Biochemist: An arginine on a target helix, surrounded by binder glutamates and hydrophobic side chains, marks this site on large ribosomal subunit protein bL17 from the PVC group.

The target is: MQHARKKFRVGRTSSHNRCMLANMLKSLIHNERIETTLPKAKELRRHADKMITLAKKNTLAARRLAVGRLMVRYNTLTSKEARQVKAGDLSAYNVDRRVIGKLFDVLATRFSSRNGGYTRILKLQNRVGDNAQKCIIEFLA

The starting minibinder is: DEERYFKELMYEMFFALLEMEREGRFSARARRIERRAERQLYIQRTGSPEAKRAAYRRFLELYRQLQ

The predicted pose of the binder on its target:
């Protein structure tokens, strides 16, 4: 009898799954809580914990690695927008840039004295006829 | 204040290194500059006021070398 365990991971390495994971991570970092299914939350927890541990290093190399893992898109600024940013008006930054700042400046600082376990998963009531367990994943306070 | 200026300079260094990496120009020299810059960031977070001022000056010089 073959174990289906190997098949559980087949789609994880595809570029579609990486994009989905990166988007969910960005949403979790931005909002600090998201609703999803239990399997996705368990996978997301591992990656979120790794992202916090990475951010706690607070190095230039860690920031570059985080950009790659979150698939951050840096929008091009016009000369006017660049001047606005230098003057302190960050409205031209997209959400992706703000996520990197939140990760390194807010979340990493919040968890500086904790080693691992930066999120929790809270189960929700499932809808009738839907077998996927719904839950909330969120960063601890 | 000095911490604000240093943070702004840190982001300038970060974006320059990121651009080099994305363009396939992240050389051994750039990596060496990054490692030295990391040391100055550590000193800025942990050092005396005099050490922080010296770290800012060294970081600025490293940024100029990268350009």
């Amino acid at each position: 009898m073959q174990h289906a365990r190997k098949k559980f991971r087949v789609g994880r390495t595809s570029s579609h799954n990486r994009c989905m994971l990166a988007n969910m991570l960005k949403s979790l970092i931005h909002n600090e809580r998201i609703e999803t299914t239990l399997p996705k939350a368990k996978e997301l927890r591992r990656h979120a914990d790794k992202m916090i541990t990475l951010a706690k290093k607070n190095t230039l190399a860690a920031r570059r690695l985080a950009v790659g893992r979150l698939m951050v898109r840096y929008n091009t600024l016009t000369s006017k927008e660049a001047r606005q940013v230098k003057a302190g008006d960050l409205s031209a930054y997209n959400v992706d840039r703000r996520v990197i700042g939140k990760l390194f400046d807010v979340l990493a600082t919040r968890f500086s004295s904790r080693n691992g376990g930066y999120t929790r998963i809270l189960k929700l009531q499932n809808r009738v006829g839907d077998n996927a367990q719904k839950c909330i994943i969120e960063f601890l306070a | 204040d000095e911490e604000r200026y240093f943070k702004e300079l840190m982001y300038e260094m970060f974006f320059a290194l990121l651009e080099m990496e994305r363009e396939g120009r992240f050389s051994a020299r750039a990596r060496r500059i990054e490692r030295r810059a990391e040391r100055q960031l550590y000193i800025q977070r942990t050092g005396s006021p005099e050490a922080k001022r010296a770290a800012y000056r060294r970081f600025l010089e490293l940024y100029r070398q990268l350009q």

What kind of evidence do we have?

Structural biologist: All structures and outcomes here are computed predictions, untested by experiment. Each step edits the template, meaning the best binder so far, and is compared with it.

Biochemist: We begin with M to I at position 10, in helix 1.

Structural biologist: M10 rests against target L60 and R63. Predicted affinity falls. No reliable pose emerges, so the cause is unclear.

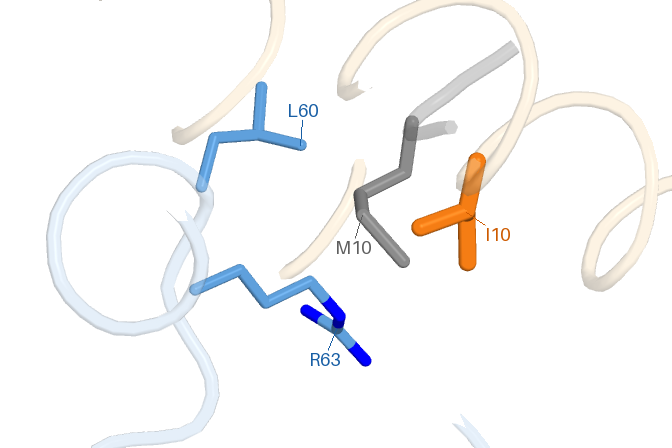
M to I at position 10 near target L60 and R63, with the old side chain gray, the new orange and target residues blue. Only one of the repeated predictions is pictured each time, with dashes for its possible hydrogen bonds; the description keeps to bonds found in a majority of the models.

Biochemist: What about K to R at position 7 with L to W at position 18?

Structural biologist: In helix 1, K7 forms a salt bridge with target D105, while L18 touches R64, V67 and Y74. The calculation disfavors the pair and leaves the pose uncertain. Tryptophan may be too bulky, but neither edit is isolated.

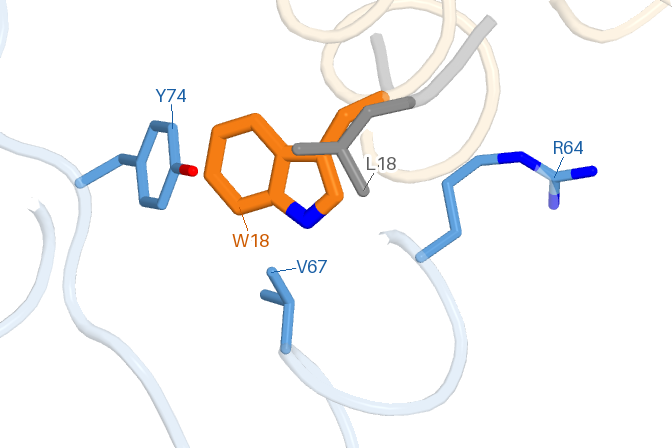
L to W at position 18, with target R64, V67 and Y74.

Biochemist: And R to V at position 45, in helix 2?

Structural biologist: R45 hydrogen-bonds to the backbone of target N58. The variant is predicted to bind far worse, with no dependable placement. Valine cannot make that bond and suits helices less well; either could matter.

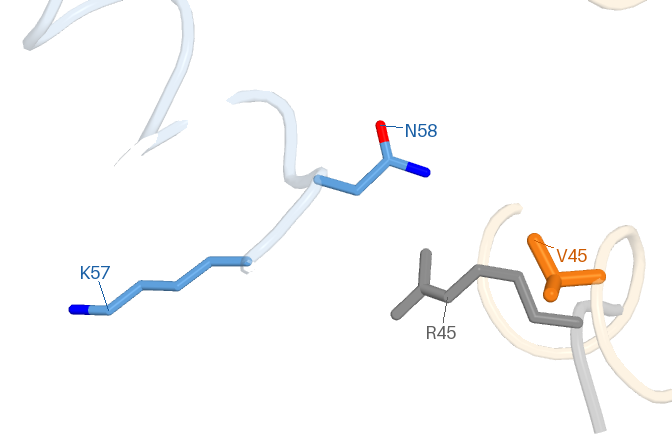
R to V at position 45, with target K57 and N58.

Biochemist: L to M at position 41?

Structural biologist: L41, in helix 2, contacts target L60. This edit is predicted to strengthen binding and enters the template. M41 reaches both T59 and L60, perhaps through its flexibility, although binder R45 loses its bond to N58.

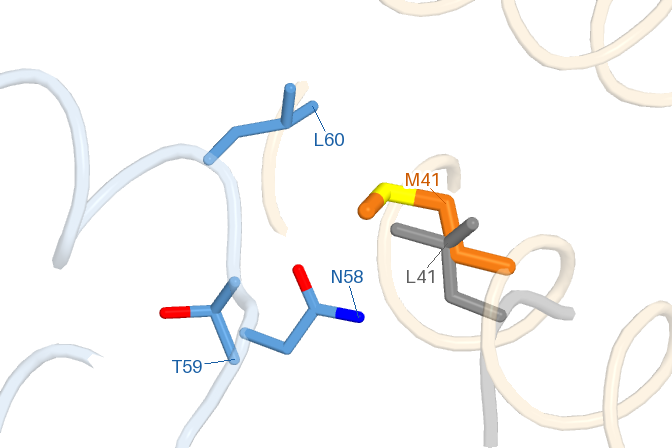
L to M at position 41, with target N58, T59 and L60.

Biochemist: F to Y at position 14?

Structural biologist: F14, in helix 1, lies against target R63 and R64. Predicted affinity falls sharply. The pose is unresolved, but burying an added hydroxyl may be costly.

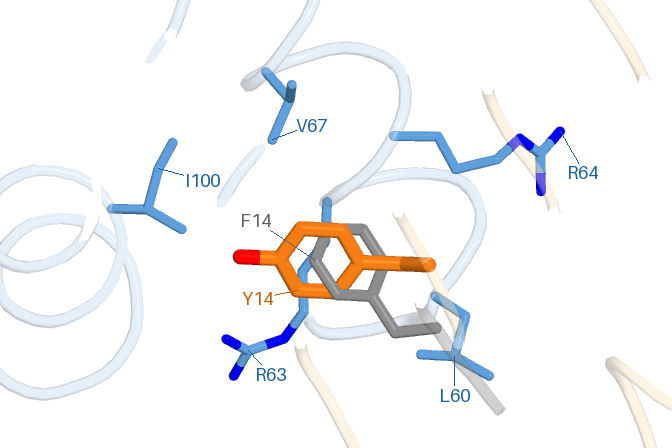
F to Y at position 14, amid target L60, R63, R64, V67 and I100.

Biochemist: And F to Y at position 26, in the loop?

Structural biologist: F26 leans on target R64. The calculation strongly disfavors tyrosine here. Y26 keeps that contact and adds a hydrogen bond to R64, so the contacts do not explain the result.

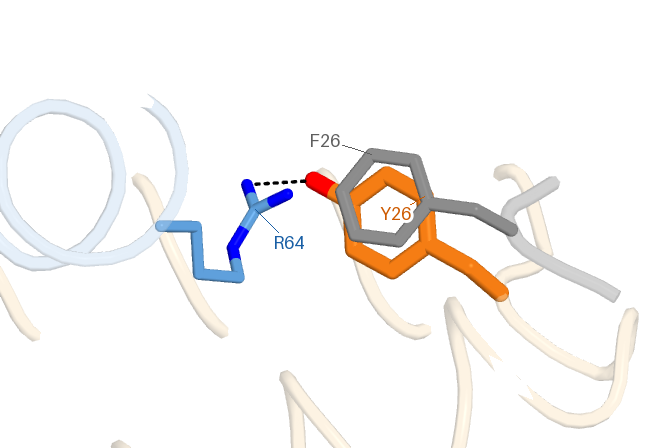
F to Y at position 26, beside target R64.

Biochemist: F to L at position 14, with M to I at position 41?

Structural biologist: F14 meets target R63 and R64, and M41 meets T59 and L60. Together the edits are predicted to weaken binding. L14 keeps its partners, but I41 retains only L60. Binder L17 loses L60 and E34 loses A61, though R22 gains a hydrogen bond to target Y74. Looser packing from either edit may be responsible.

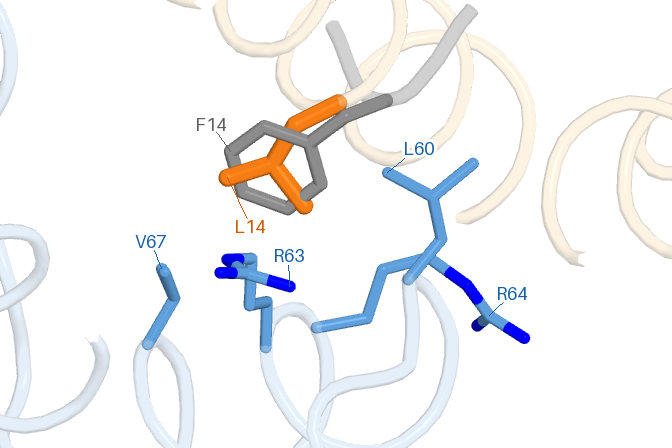
F to L at position 14, amid target L60, R63, R64 and V67.

Biochemist: R to V at position 22?

Structural biologist: R22, in helix 1, only grazes target V67 and V72. Predicted affinity is about unchanged, and the template stays. V22 makes no lasting contact, suggesting this position contributes little.

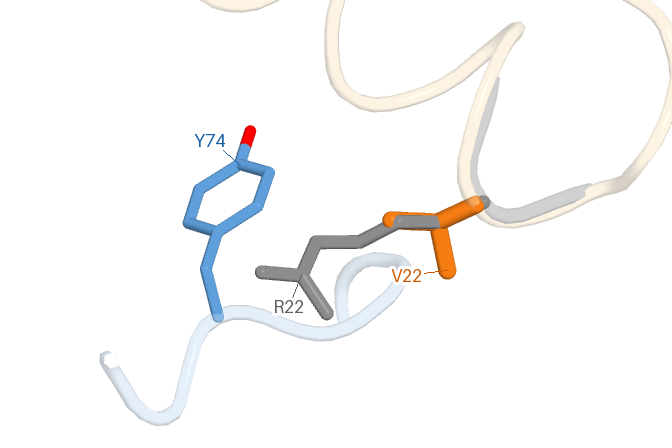
R to V at position 22 near target Y74, with the old binder overlaid on the new pose.

Biochemist: F to M at position 15, with M to P at position 41?

Structural biologist: F15, in helix 1, touches target Y74, and M41 touches T59 and L60. This step is predicted to be very damaging and gives no trustworthy pose. Proline could disrupt helix 2, and losing the aromatic ring may also count.

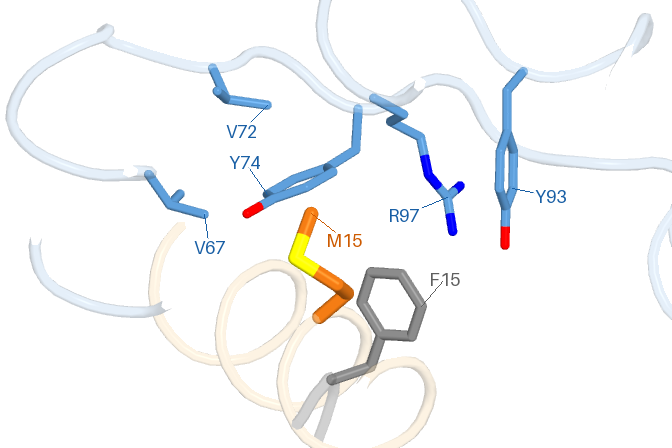
F to M at position 15, with target V67, V72, Y74, Y93 and R97.

Biochemist: M to Q at position 10, with E to Y at position 34?

Structural biologist: M10 contacts target L60 and R63; E34, in helix 2, contacts L60 and A61 and pairs with R64's charge. Predicted affinity falls steeply, leaving the pose uncertain. Lost hydrophobic contact and the lost salt bridge are both plausible causes.

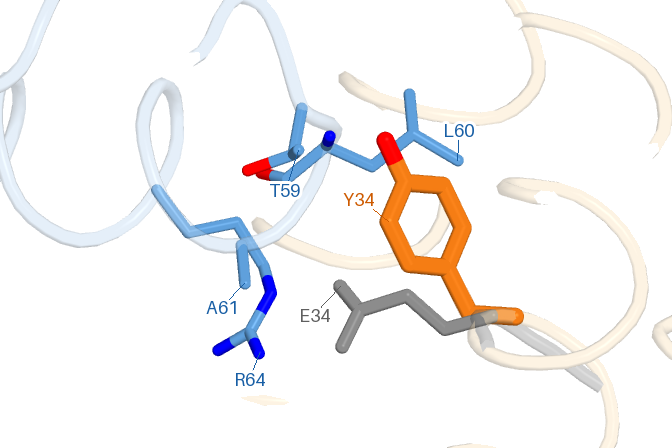
E to Y at position 34, overlaid on the earlier pose near target T59, L60, A61 and R64.

Biochemist: What of E to D at position 34, alone?

Structural biologist: Again E34 starts against target L60, A61 and R64. The variant is predicted to bind much worse and cannot be placed reliably. Aspartate keeps the charge, so glutamate's reach or helix preference probably matters.

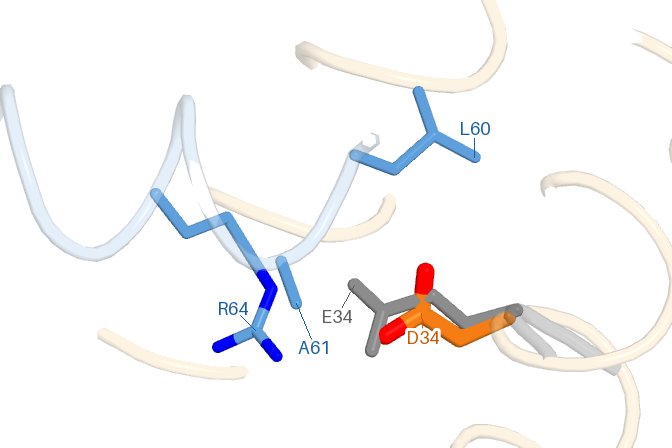
E to D at position 34, overlaid on the earlier pose near target L60, A61 and R64.

Biochemist: L to Q at position 17?

Structural biologist: L17, in helix 1, sits against target L60. The edit is heavily disfavored by the calculation. Q17 merely brushes L60 and R64, and a new hydrogen bond from binder E34 to the A61 backbone apparently cannot replace hydrophobic packing.

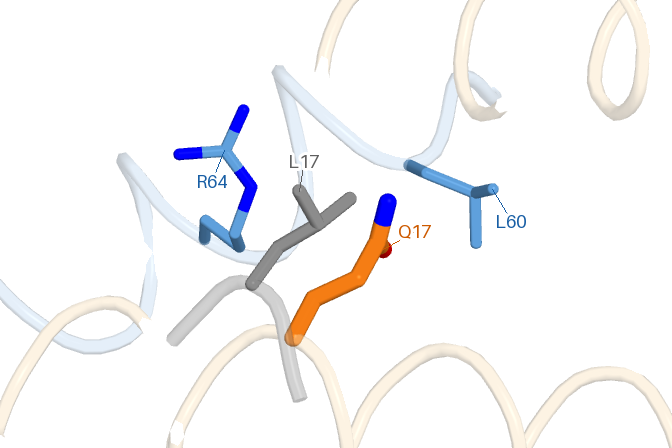
L to Q at position 17, with target L60 and R64.

Biochemist: L to A at position 18, with F to Y at position 26?

Structural biologist: In this template L18 touches target V67, and F26 touches R64. Predicted affinity rises greatly, and both edits are kept. A18 contacts R64 and V67, while Y26 lies against R64 and hydrogen-bonds to it. Binder Y5, E8 and F14 gain target K86, V85 and I100, respectively; M10 loses L60, Y11 loses D105 and F14 loses R64. Since Y26 alone is disfavored, the smaller alanine may let the binder resettle, but alanine is never tried alone.

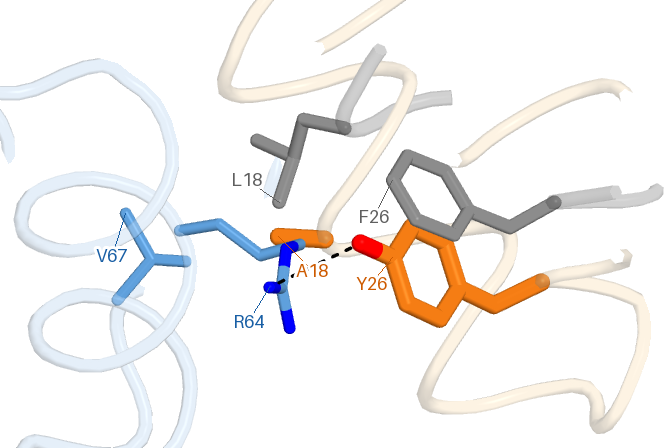
L to A at position 18 and F to Y at position 26, with target R64 and V67.

Biochemist: Y to E at position 42?

Structural biologist: Y42, in helix 2, has no persistent target partner. The edit is predicted to be tolerated, with little change, and is not kept. E42 also lacks a partner, which may explain that, though binder R45 regains its bond to target N58.

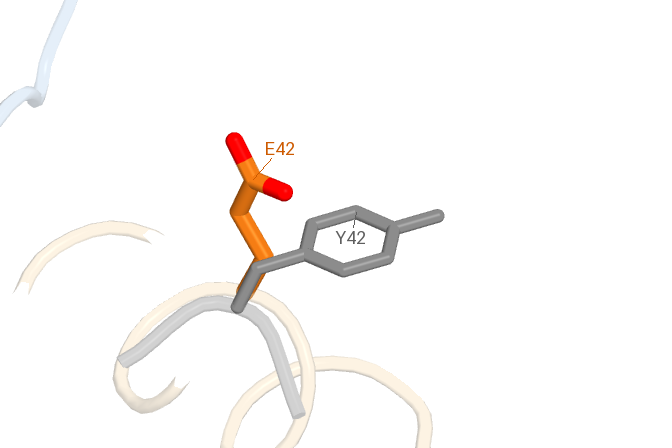
Y to E at position 42, with no target residue close enough to draw.

Biochemist: A to K at position 18, with Y to F at position 26?

Structural biologist: A18 nestles against target R64 and V67, and Y26 hydrogen-bonds to R64. The pair is predicted to weaken binding severely, with no credible pose. Lysine brings bulk and positive charge near R64 while phenylalanine removes the hydroxyl; either could contribute.

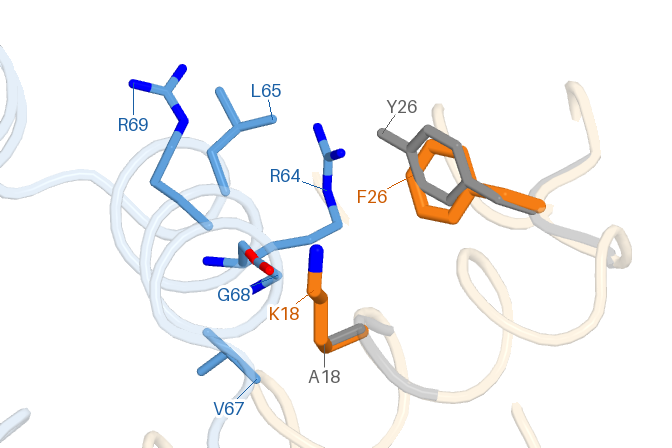
A to K at position 18 and Y to F at position 26, overlaid on the earlier pose near target R64, L65 and V67.

Biochemist: E to A at position 23?

Structural biologist: E23, in helix 1, makes no regular target contact. Predicted affinity holds about level, so the template stands. A23 is equally uninvolved, probably lying outside the interface.

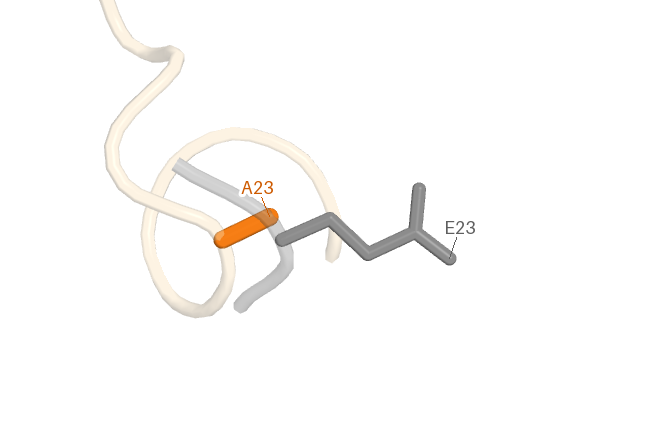
E to A at position 23, with no target residue near enough to show.

Biochemist: M to I at position 10, on this template?

Structural biologist: M10 now contacts only target R63. This time the edit is predicted to be advantageous, and it is carried forward. I10 just skims L60 and R63, but binder R4 gains target L90, and Y11 gains Y74 and a hydrogen bond to the N75 backbone. Binder K7 loses its D105 salt bridge. Given step one, isoleucine's effect seems to depend on how the surrounding binder sits.

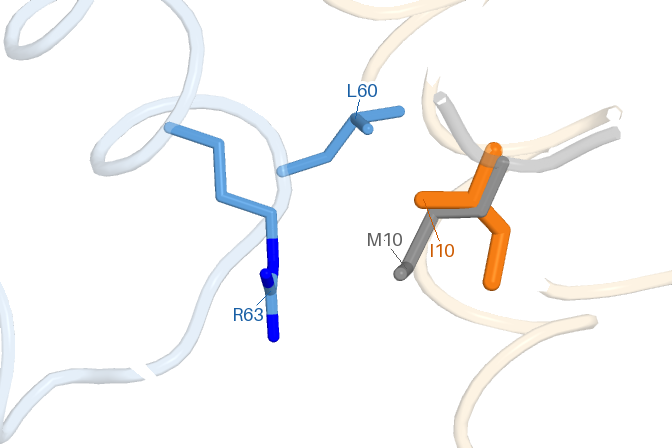
M to I at position 10, with target L60 and R63.

Biochemist: Y to G at position 26?

Structural biologist: Y26 covers target R64 and hydrogen-bonds to it. The variant is predicted to bind far worse, and its placement is doubtful. Glycine removes the side chain and may loosen the loop.

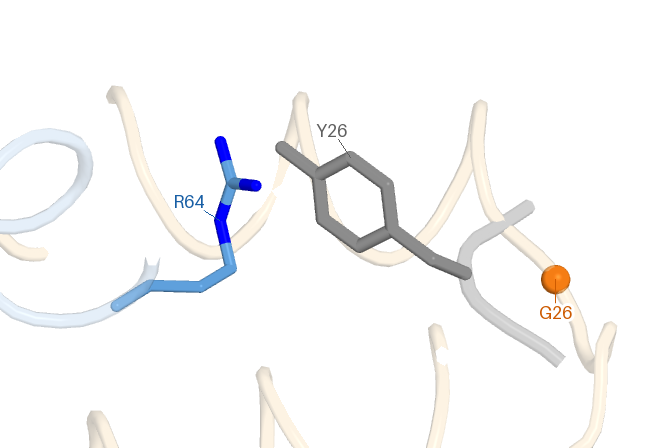
Y to G at position 26, overlaid on the earlier pose beside target R64.

Biochemist: F to Q at position 14?

Structural biologist: F14 now sits among target L60, R63, V67 and I100. Predicted affinity falls greatly. Q14 keeps R63 and V67 and hydrogen-bonds to R63, but loses L60 and I100. Among other shifts, binder K7 regains target D105, R4 loses V85 and L90, and Y11 trades Y74 for I100. An amide probably fills this hydrophobic space poorly.

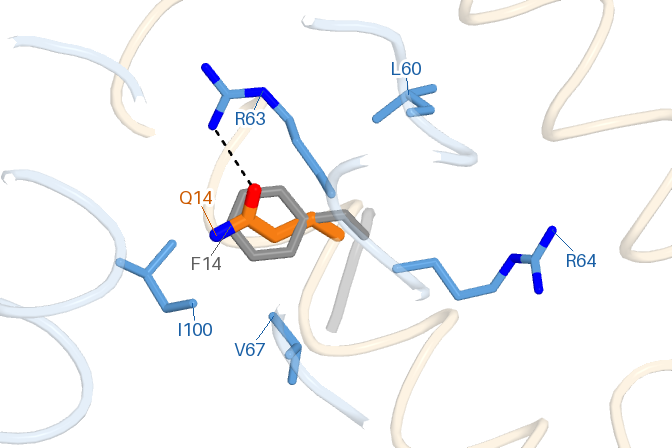
F to Q at position 14, amid target L60, R63, R64, V67 and I100.

Biochemist: Which design comes out best?

Structural biologist: The one carrying I10, A18, Y26 and M41, which has a confidently modelled interface and is predicted to bind far better than the start.

Its sequence is: DEERYFKELIYEMFFALAEMEREGRYSARARRIERRAERQMYIQRTGSPEAKRAAYRRFLELYRQLQ

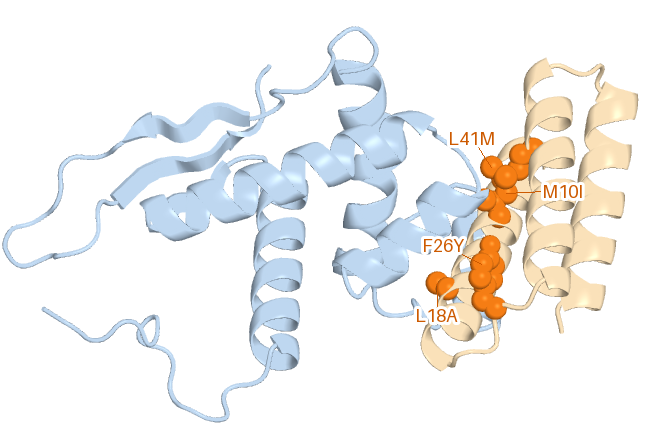
The final complex, with the target pale blue, the binder pale orange and side chains differing from the start as orange spheres.

Biochemist: So what does this target want?

Structural biologist: The predictions favor hydrophobic cover for target L60 from binder M13, F14, L17 and M41, with F14's ring also reaching R63, V67 and I100. Around target R64 they favor glutamate salt bridges from positions 21 and 34, plus a small A18 combined with Y26. Binder Y11 and F15 bring aromatic rings to target Y74, E8 pairs with target R97, and E38 hydrogen-bonds to the L60 backbone. Positions 22, 23 and 42 tolerate the edits tried.

The predictions argue against glutamine at 14 or 17, tyrosine at 14, aspartate at 34, glycine at 26 and valine at 45. Large residues at 18 and proline at 41 look risky, though only paired edits support that. Y26 and I10 are favored only in context, so combine them with A18.